User: A threonine in one of the target's helices meets both chains of this antibody Fv. The target is the DNA polymerase III chi subunit from Aliidiomarina.

Target sequence: MATATFYLLDDIGDAQLLPFICQQVSHFFRQGQRVLVMAEDQAQAEALDELLWQLPVDAFVPHHLSGEGGQGSPVEISWPQQANAAMRQVVINLATQAPSVAARAQRVVDVVPVETTQRAAARERFKQYRQFGLQPHTAHAELTRN

Starting design: VH: EVQLVQSGAEVKKPGASVKVSCKASGYTLTLPYSYWVRQAPGQGLEWIGEIYLPNMRINFNEKFKSRATLTVDTSTSTAYLELSSLRSEDTAVYYCARGNNMDYWGQGTLVTVSS VL: DIQMTQSPSSLSASVGDRVTITCKASQNVLGLLAWFQQKPGKAPKGLIRSASVRFSGVPSRFSGSGSGTDFTLTISSLQPEDFATYYCQQSSSVPFTFGQGTKVEIK

The two are predicted to dock like this:
Amino acid sequence: MATATFYLLDDIGDAQLLPFICQQVSHFFRQGQRVLVMAEDQAQAEALDELLWQLPVDAFVPHHLSGEGGQGSPVEISWPQQANAAMRQVVINLATQAPSVAARAQRVVDVVPVETTQRAAARERFKQYRQFGLQPHTAHAELTRN
Amino acid sequence: EVQLVQSGAEVKKPGASVKVSCKASGYTLTLPYSYWVRQAPGQGLEWIGEIYLPNMRINFNEKFKSRATLTVDTSTSTAYLELSSLRSEDTAVYYCARGNNMDYWGQGTLVTVSS
Amino acid sequence: DIQMTQSPSSLSASVGDRVTITCKASQNVLGLLAWFQQKPGKAPKGLIRSASVRFSGVPSRFSGSGSGTDFTLTISSLQPEDFATYYCQQSSSVPFTFGQGTKVEIK
């Protein structure tokens, strides 16, 4: 059954979003999954690209930005204005609107931010994933410390 | 330990304004919201609004938006609620709260509005 | 606005009883549901956040469960200090809203 997991950020705070995403990317990579991360915009995609070389501290996760060479990498980071994002089994979403590629994913990871205006957008994405035929649900976000 | 200490009780006439203060002490760096909630005598809790401290974004309950002002003085770690055009229905205990989940609450400030 | 309806509005119980209070939201709250305890003359105190996570220092006899629109607070063995009014609160949508309260009284 295809699922969408919305991680509540209230335990770790919104400032920990990108470290948490790096942890999620590493988790799916270690399971042998191919991952697409849909950032909100190019700036966030570039920040995540840089951060993923640093976190998790004991992991190496091959990845690339959409539009670069290296499309064989297990992890691609894209943003909505970038037309060439590859279809992947796992979609990790940071964009305000549900990405159309999520409709064909086996696993979607999304978040519910602490910031209240962003919570409304999360509720709309939750409804959209259900319309895609995914089973959306919520879980608590945790950061694993080394 | 985080503590929130509010200003003392106020008695006001209809049409006046009141400004309630809420001073935070302790380790507040991970407490991104400042909230205000009120409770009329014998009634439940009513959310007034919030400030998200990282960017100072304010959200109000629309019921209060035209009459309420929320501010924070970061140098003194003090949040303020100002409510204008007071009516007798505004008689309540006003609470401040901090954190993602209203983790810490002030002791409450009774505001009585009577002619 | 998301309406929060608590049930029951009051109950009488004895020390040692299992107490269950329910809270129903008019819309999905994405698990952003808290429970607060309030004693007369005191500020509310957080018990449970995010449906099921106890606040620091809250005794393990308090537990929360539920998802979507239906949530439950359980007190597994009521203690003398637990006689209070309990409120649920959603924080998924502005304005944040509270249930009307459930008063737990000594039998």
């Amino acid at each position: 059954m295809a699922t969408a997991t919305f991680y509540l950020l209230d335990d770790i705070g919104d400032a920990q979003l990108l470290p948490f995403i790096c942890q999620q990317v590493s988790h799916f990579f270690r399971q042998g999954q191919r991952v697409l991360v849909m950032a909100e915009d190019q700036a966030q995609a570039e920040a995540l690209d840089e951060l993923l070389w640093q976190l998790p501290v004991d992991a190496f996760v091959p990845h690339h930005l959409s539009g670069e060479g290296g499309q064989g990498s297990p992890v691609e980071i894209s943003w909505p204005q970038q037309a060439n994002a590859a279809m992947r089994q796992v979609v990790i979403n940071l964009a305000t609107q549900a990405p159309s590629v999520a409709a064909r994913a086996q696993r979607v990871v999304d978040v519910v931010p602490v910031e209240t205006t962003q919570r409304a957008a999360a509720r709309e994405r939750f409804k959209q994933y259900r319309q895609f035929g995914l089973q959306p649900h919520t879980a608590h976000a945790e950061l694993t410390r080394n | 330990e985080v503590q929130l200490v509010q200003s003392g009780a106020e008695v006001k006439k209809p049409g006046a304004s009141v400004k309630v203060s809420c001073k935070a002490s302790g380790y507040t760096l991970t407490l991104p919201y400042s909230y205000w909630v009120r409770q009329a005598p014998g009634q439940g809790l009513e959310w007034i609004g919030e400030i998200y401290l990282p960017n100072m974004r304010i959200n109000f309950n629309e019921k209060f938006k035209s009459r309420a002002t929320l501010t924070v003085d970061t140098s003194t770690s003090t949040a303020y609620l100002e409510l204008s055009s007071l009516r007798s229905e505004d008689t309540a205990v006003y609470y401040c709260a901090r954190g993602n989940n209203m983790d810490y609450w002030g002791q409450g400030t009774l505001v009585t509005v009577s002619s | 606005d998301i309406q929060m309806t608590q049930s029951p509005s009051s109950l009488s119980a004895s020390v040692g009883d299992r107490v269950t209070i329910t809270c129903k939201a008019s819309q999905n709250v994405l698990g952003l549901l808290a429970w607060f305890q309030q004693k007369p003359g005191k500020a509310p105190k957080g018990l449970i956040r995010s449906a099921s996570v106890r606040f620091s220092g809250v005794p393990s006899r308090f537990s929360g469960s539920g998802s979507g629109t239906d949530f439950t607070l359980t007190i597994s063995s009521l203690q003398p200090e637990d006689f209070a009014t309990y409120y649920c609160q959603q924080s998924s949508s502005v304005p944040f809203t509270f249930g009307q309260g459930t008063k737990v009284e000594i039998k």

How are mutations judged?

Model: Structures and outcomes are computed, not measured, with each mutation's effect inferred from how a prediction model scores the interface. Each variant is built on, and compared with, the best so far, the working design. Numbering is sequential along each chain, and residues without VH or VL belong to the target.

User: What comes of VL Ser92 to Asp with VL Phe96 to Ile?

Model: The variant is far inferior by the score and has no reliable pose. VL Ser92 only grazes Arg119, Ala120 and Arg123, while VL Phe96 rests on that threonine, Thr116. Losing the ring may remove support, but the added charge could also matter.

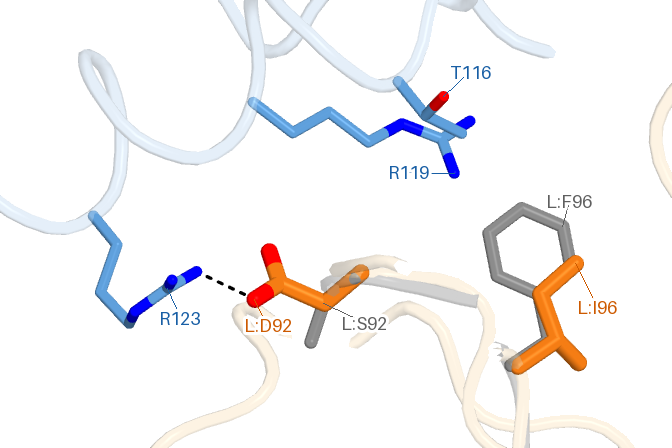
VL Ser92 to Asp and VL Phe96 to Ile near Thr116, Arg119 and Arg123, with old side chains gray, new ones orange and target residues blue. Only one of the repeated predictions is pictured each time, with dashes for its possible hydrogen bonds; only those that persist from model to model count as bonds in the text.

User: And VH Asn100 to Arg with VL Leu30 to Asp?

Model: By the score this is far inferior, with no dependable placement. VH Asn100 lies against Val114, and VL Leu30 nestles among Val112, Ala122, Arg123 and Phe126. Both mutations bring charge to largely nonpolar surfaces, a plausible cost.

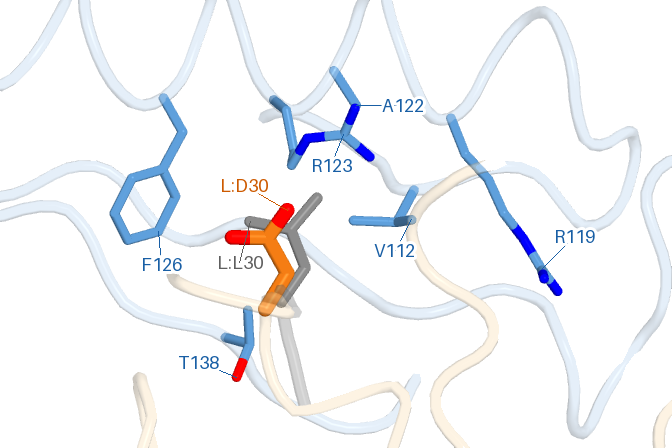
VL Leu30 to Asp, overlaid on the earlier pose, near Val112, Ala122, Arg123 and Phe126.

User: What about VH Arg57 to Gln with VL Ser52 to Leu?

Model: That pair is inferior. A salt bridge from VH Arg57 to Glu115 and a hydrogen bond from VL Ser52 to His140 both fade to marginal contact. Glutamine lacks the charge, and leucine the hydroxyl.

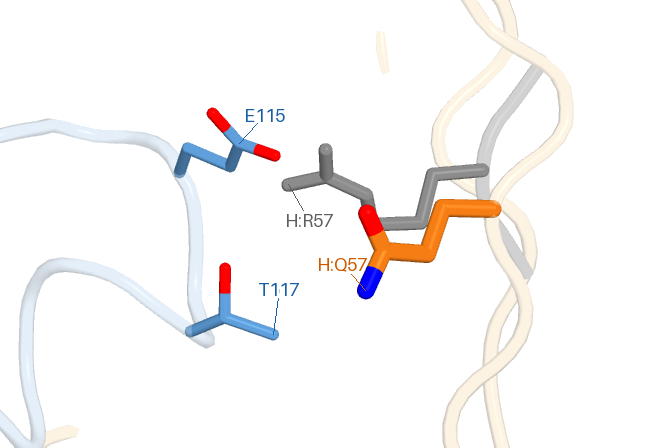
VH Arg57 to Gln beside Glu115 and Thr117.

User: Suppose VL Ser52 and VL Ser92 both go to Asp?

Model: The score rates it far inferior. VL Asp52 keeps the His140 bond and VL Asp92 gains a salt bridge to Arg123, but VH Glu50 stops packing against Thr116 and VL Ser91 loses a hydrogen bond to Arg119. A new charge pair is no guarantee of improvement.

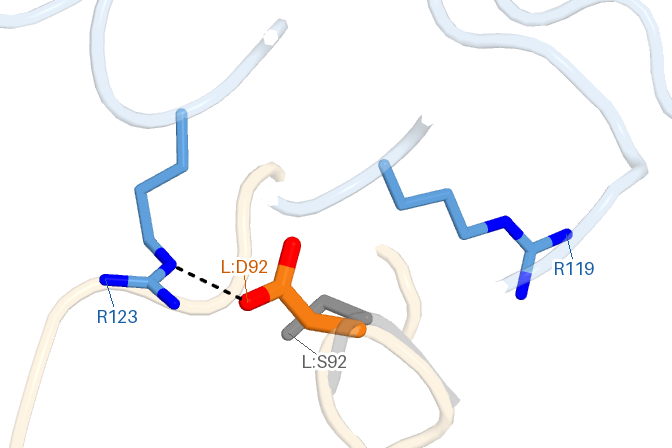
VL Ser92 to Asp beside Arg119 and Arg123.

User: How does VH Tyr33 to His with VL Ser50 to Gln fare?

Model: It is superior by the score and becomes the working design. VH residue 33 trades a hydrogen bond to the Thr116 backbone for contact with Val114. VL residue 50 gives up its Asp10 bond, and the longer glutamine lies against Leu8 and His140, hydrogen bonding to the latter. VL Val94 also settles onto Thr116, while VL Ser91 loses an Arg119 bond. Either mutation could account for the gain.

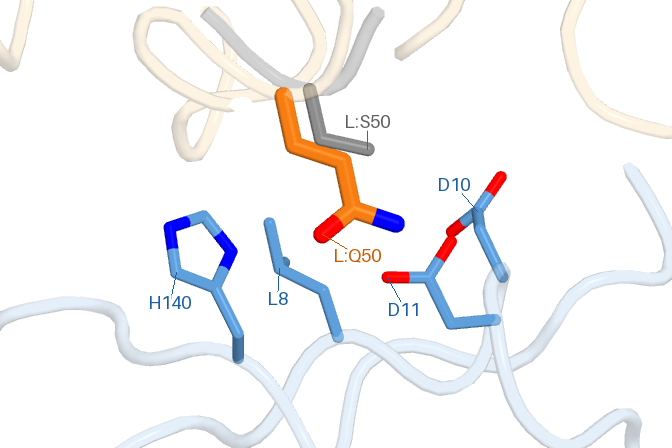
VL Ser50 to Gln among Leu8, Asp10, Asp11 and His140.

User: VH Tyr52 to Leu with VH Arg57 to Lys?

Model: This comes out inferior. Leucine still touches Glu115, but lysine keeps only the packing on Thr117, losing arginine's hydrogen bond there and its Glu115 salt bridge. Despite new bonds elsewhere, positive charge alone seems unable to replace arginine's reach and forked tip.

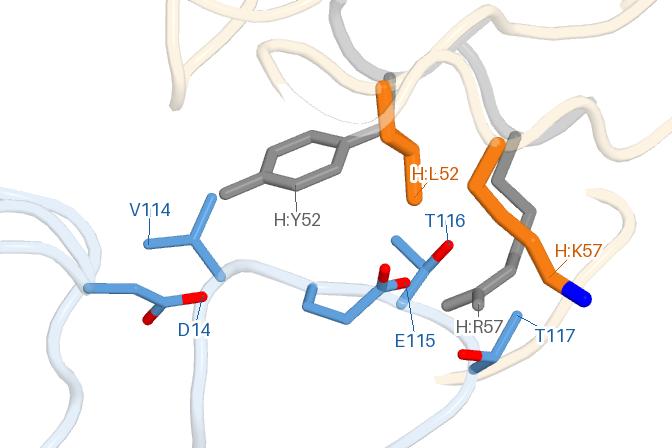
VH Arg57 to Lys and VH Tyr52 to Leu near Glu115 and Thr117.

User: What of VL Arg49 to Lys with VL Val53 to Trp?

Model: The variant is superior, and both mutations carry forward. Lysine preserves this framework position's salt bridge to Asp11, and tryptophan, like valine, leans on His140. A broad ring may cover histidine better, though the contact partners stay the same.

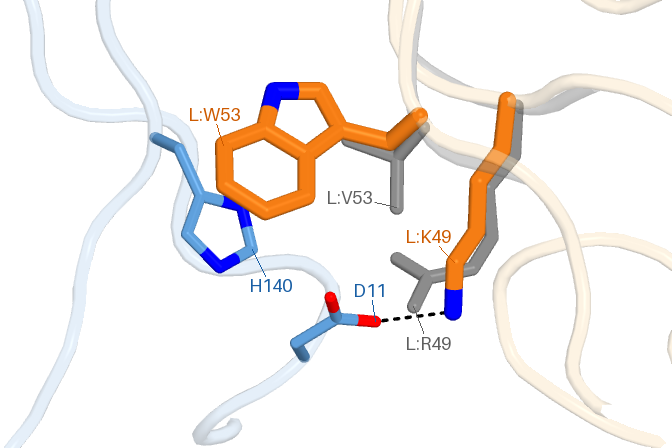
VL Val53 to Trp and VL Arg49 to Lys beside His140 and Asp11.

User: And VH Asn101 to Thr with VL Lys49 back to Arg?

Model: By the score, it is inferior. VH residue 101 goes from skimming Asp10 and Asp11 to packing against Asp10, the Asp11 salt bridge persists, and VL Trp53 and VL Ser91 gain contacts. None of this explains the decline.

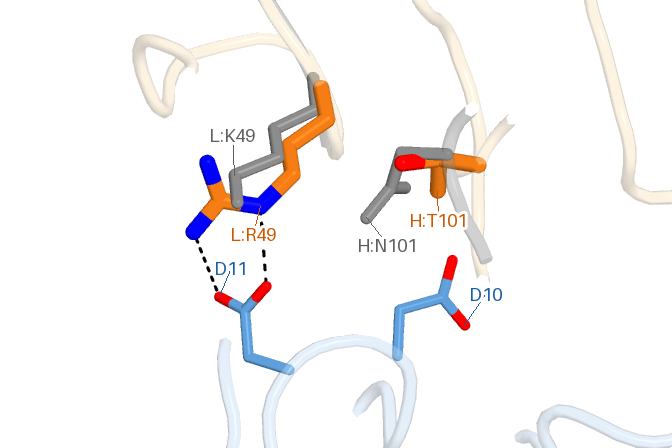
VH Asn101 to Thr and VL Lys49 to Arg near Asp10 and Asp11.

User: How about VH Glu50 to Asp with VL Gly31 to Pro?

Model: That is far inferior. The shorter acid still hydrogen bonds to Thr116 but no longer packs there. Proline presses on Thr138, which glycine hardly reaches, while VL Leu32 loses Leu8 and VL Ser92 loses its bond to Arg123. Shortening one side chain or stiffening the loop may disturb the fit.

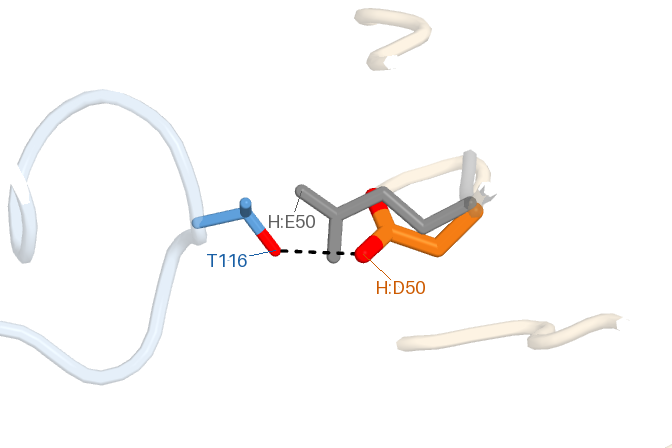
VH Glu50 to Asp beside Thr116, with the old binder overlaid on the new pose.

User: VH Asn101 to Asp with VL Leu30 to Tyr?

Model: The result is far inferior by the score, and its pose is uncertain. Aspartate would face the like charges of Asp10 and Asp11, and tyrosine may be too bulky for leucine's place by Val112 and Phe126.

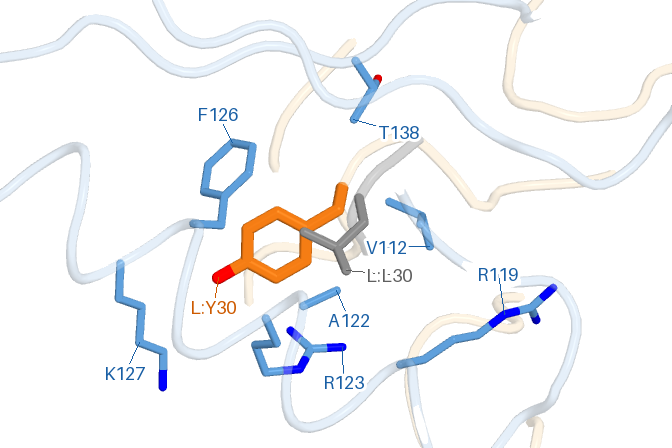
VL Leu30 to Tyr, overlaid on the earlier pose, near Val112, Arg123 and Phe126.

User: What happens with VL Leu32 to His and VL Val94 to Thr?

Model: They make a far inferior variant, which the model cannot place confidently. VL Leu32 sits against Leu8 and Arg119, and VL Val94 against Thr116. Both replacements are more polar, probably a poor match for these packing roles.

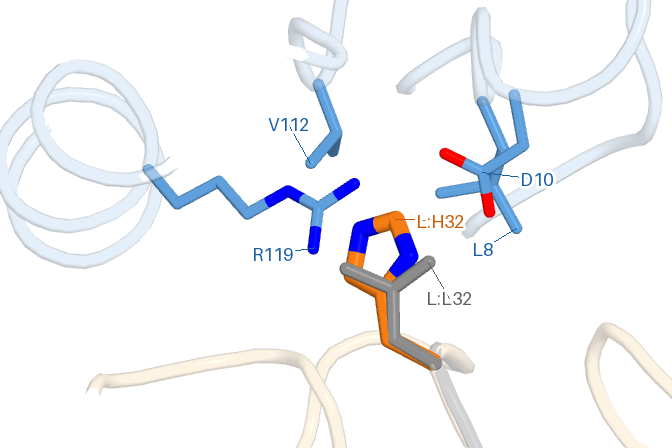
VL Leu32 to His, overlaid on the earlier pose, near Leu8 and Arg119.

User: And VH Tyr52 to Arg with VL Ser91 to Ala?

Model: The score marks it far inferior, without a trustworthy pose. In the working design, VH Tyr52 hydrogen bonds to Asp14 and lies along Glu115, so the ring may matter more than complementary charge. VL Ser91 bonds to Arg119 through its backbone, which alanine could also do, leaving the cause unclear.

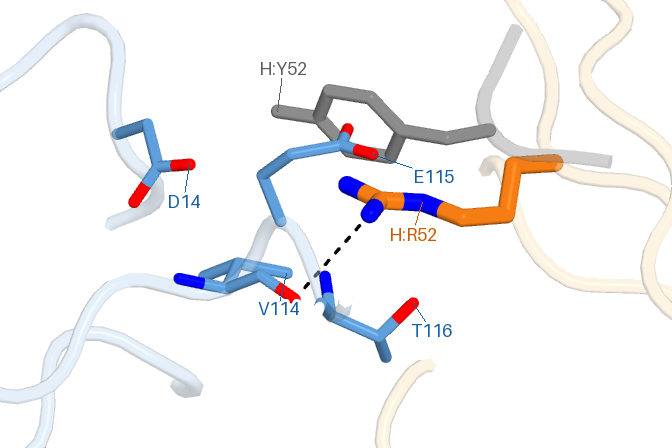
VH Tyr52 to Arg near Asp14 and Glu115.

User: VH Asn101 to Gln with VL Gly31 to Glu?

Model: This ranks far inferior, with no settled pose. The original residues only brush the target, VH Asn101 at Asp10 and Asp11, and VL Gly31 at Leu8 and Thr138. There may be little room for longer side chains.

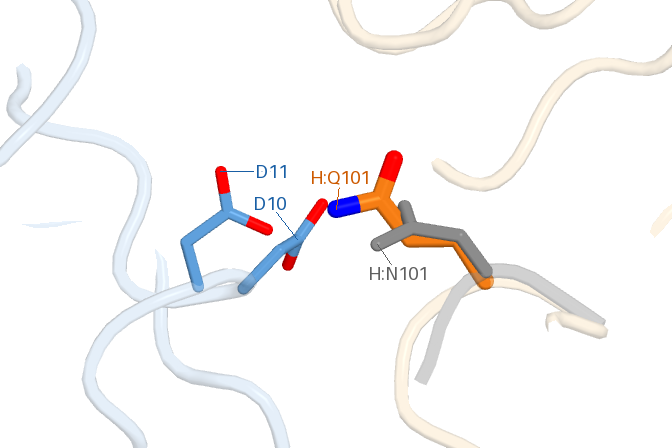
VH Asn101 to Gln, overlaid on the earlier pose, near Asp10 and Asp11.

User: What about VH Arg57 to Asn with VL Ser92 to Val?

Model: It is inferior by the score. The Glu115 salt bridge becomes a neutral hydrogen bond, and contact with Thr117 disappears. Valine packs against Arg123 where serine hydrogen bonds. New bonds from VL Gln27 and VL Ser91 apparently do not compensate.

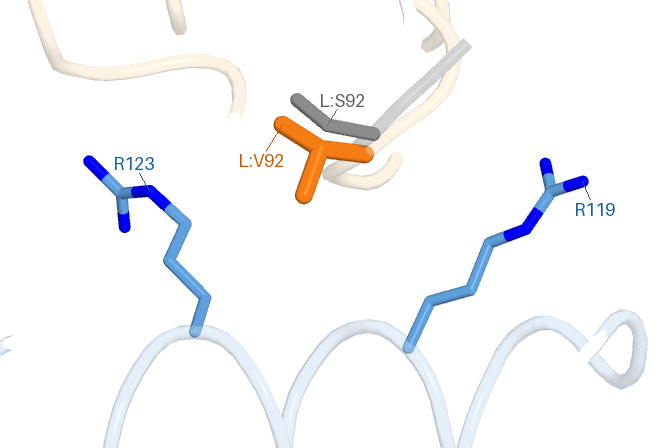
VL Ser92 to Val beside Arg119 and Arg123.

User: And VH Pro32 to Glu with VH His33 back to Tyr?

Model: This variant is superior, and both mutations are kept. Proline has no steady contact, whereas glutamate touches Gly13 and Val114 and hydrogen bonds to the Asp14 backbone, despite the like charge nearby. Tyrosine keeps histidine's contacts with Val114 and Thr116, adding a bond to the Thr116 backbone and packing against Glu115 and Thr116. VH Asn55 and VH Asn59 gain bonds to Glu115 and Thr116, respectively. Broader coverage of this stretch may explain the gain.

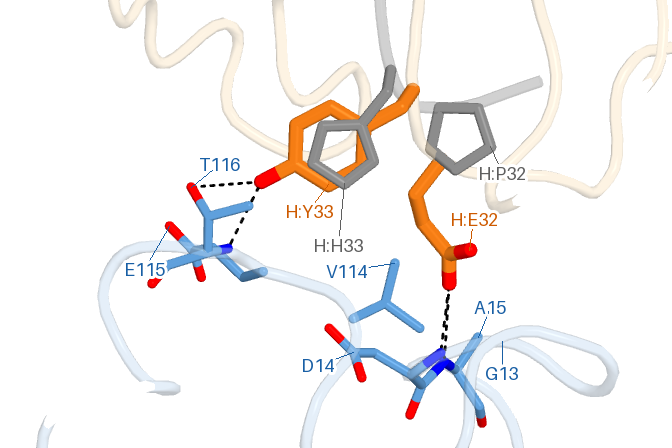
VH His33 to Tyr and VH Pro32 to Glu near Gly13, Asp14, Val114, Glu115 and Thr116.

User: Which design is best overall?

Model: That last one, far superior to the start by the score, with a confidently predicted interface. It carries VH Glu32, VL Lys49, VL Gln50 and VL Trp53.

Final design: VH: EVQLVQSGAEVKKPGASVKVSCKASGYTLTLEYSYWVRQAPGQGLEWIGEIYLPNMRINFNEKFKSRATLTVDTSTSTAYLELSSLRSEDTAVYYCARGNNMDYWGQGTLVTVSS VL: DIQMTQSPSSLSASVGDRVTITCKASQNVLGLLAWFQQKPGKAPKGLIKQASWRFSGVPSRFSGSGSGTDFTLTISSLQPEDFATYYCQQSSSVPFTFGQGTKVEIK

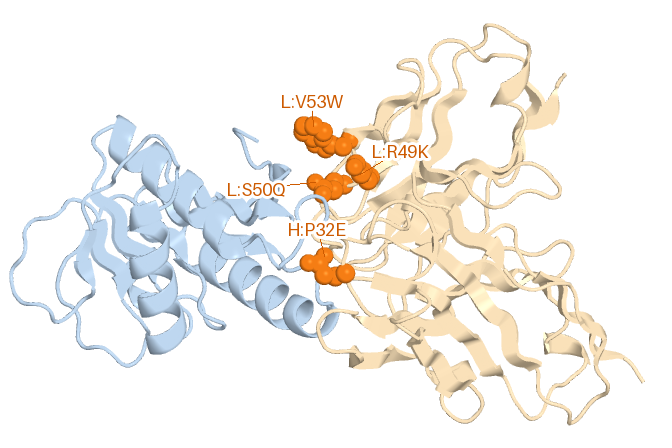
The final complex, with the target pale blue, the binder pale orange and side chains that differ from the start as orange spheres.

User: What does this target want from a binder?

Model: The predictions favor enclosing Thr116 with hydrogen bonds from VH Tyr33 and VH Glu50 and nonpolar packing from VL Val94 and VL Phe96. They favor VH Arg57 and VH Tyr52 at Glu115, VH Glu32 reaching the Asp14 backbone, and a positive VL residue 49 at Asp11. His140 suits VL Gln50 and VL Trp53, while leucines at VL 30 and 32 cover the patch around Leu8, Val112 and Phe126.

They disfavor replacing those leucines with polar or bulky residues, swapping out VH Arg57, VH Asn101 or VL Gly31, and putting aspartate at VL 92. Since every variant pairs two mutations, each single-position preference remains an inference.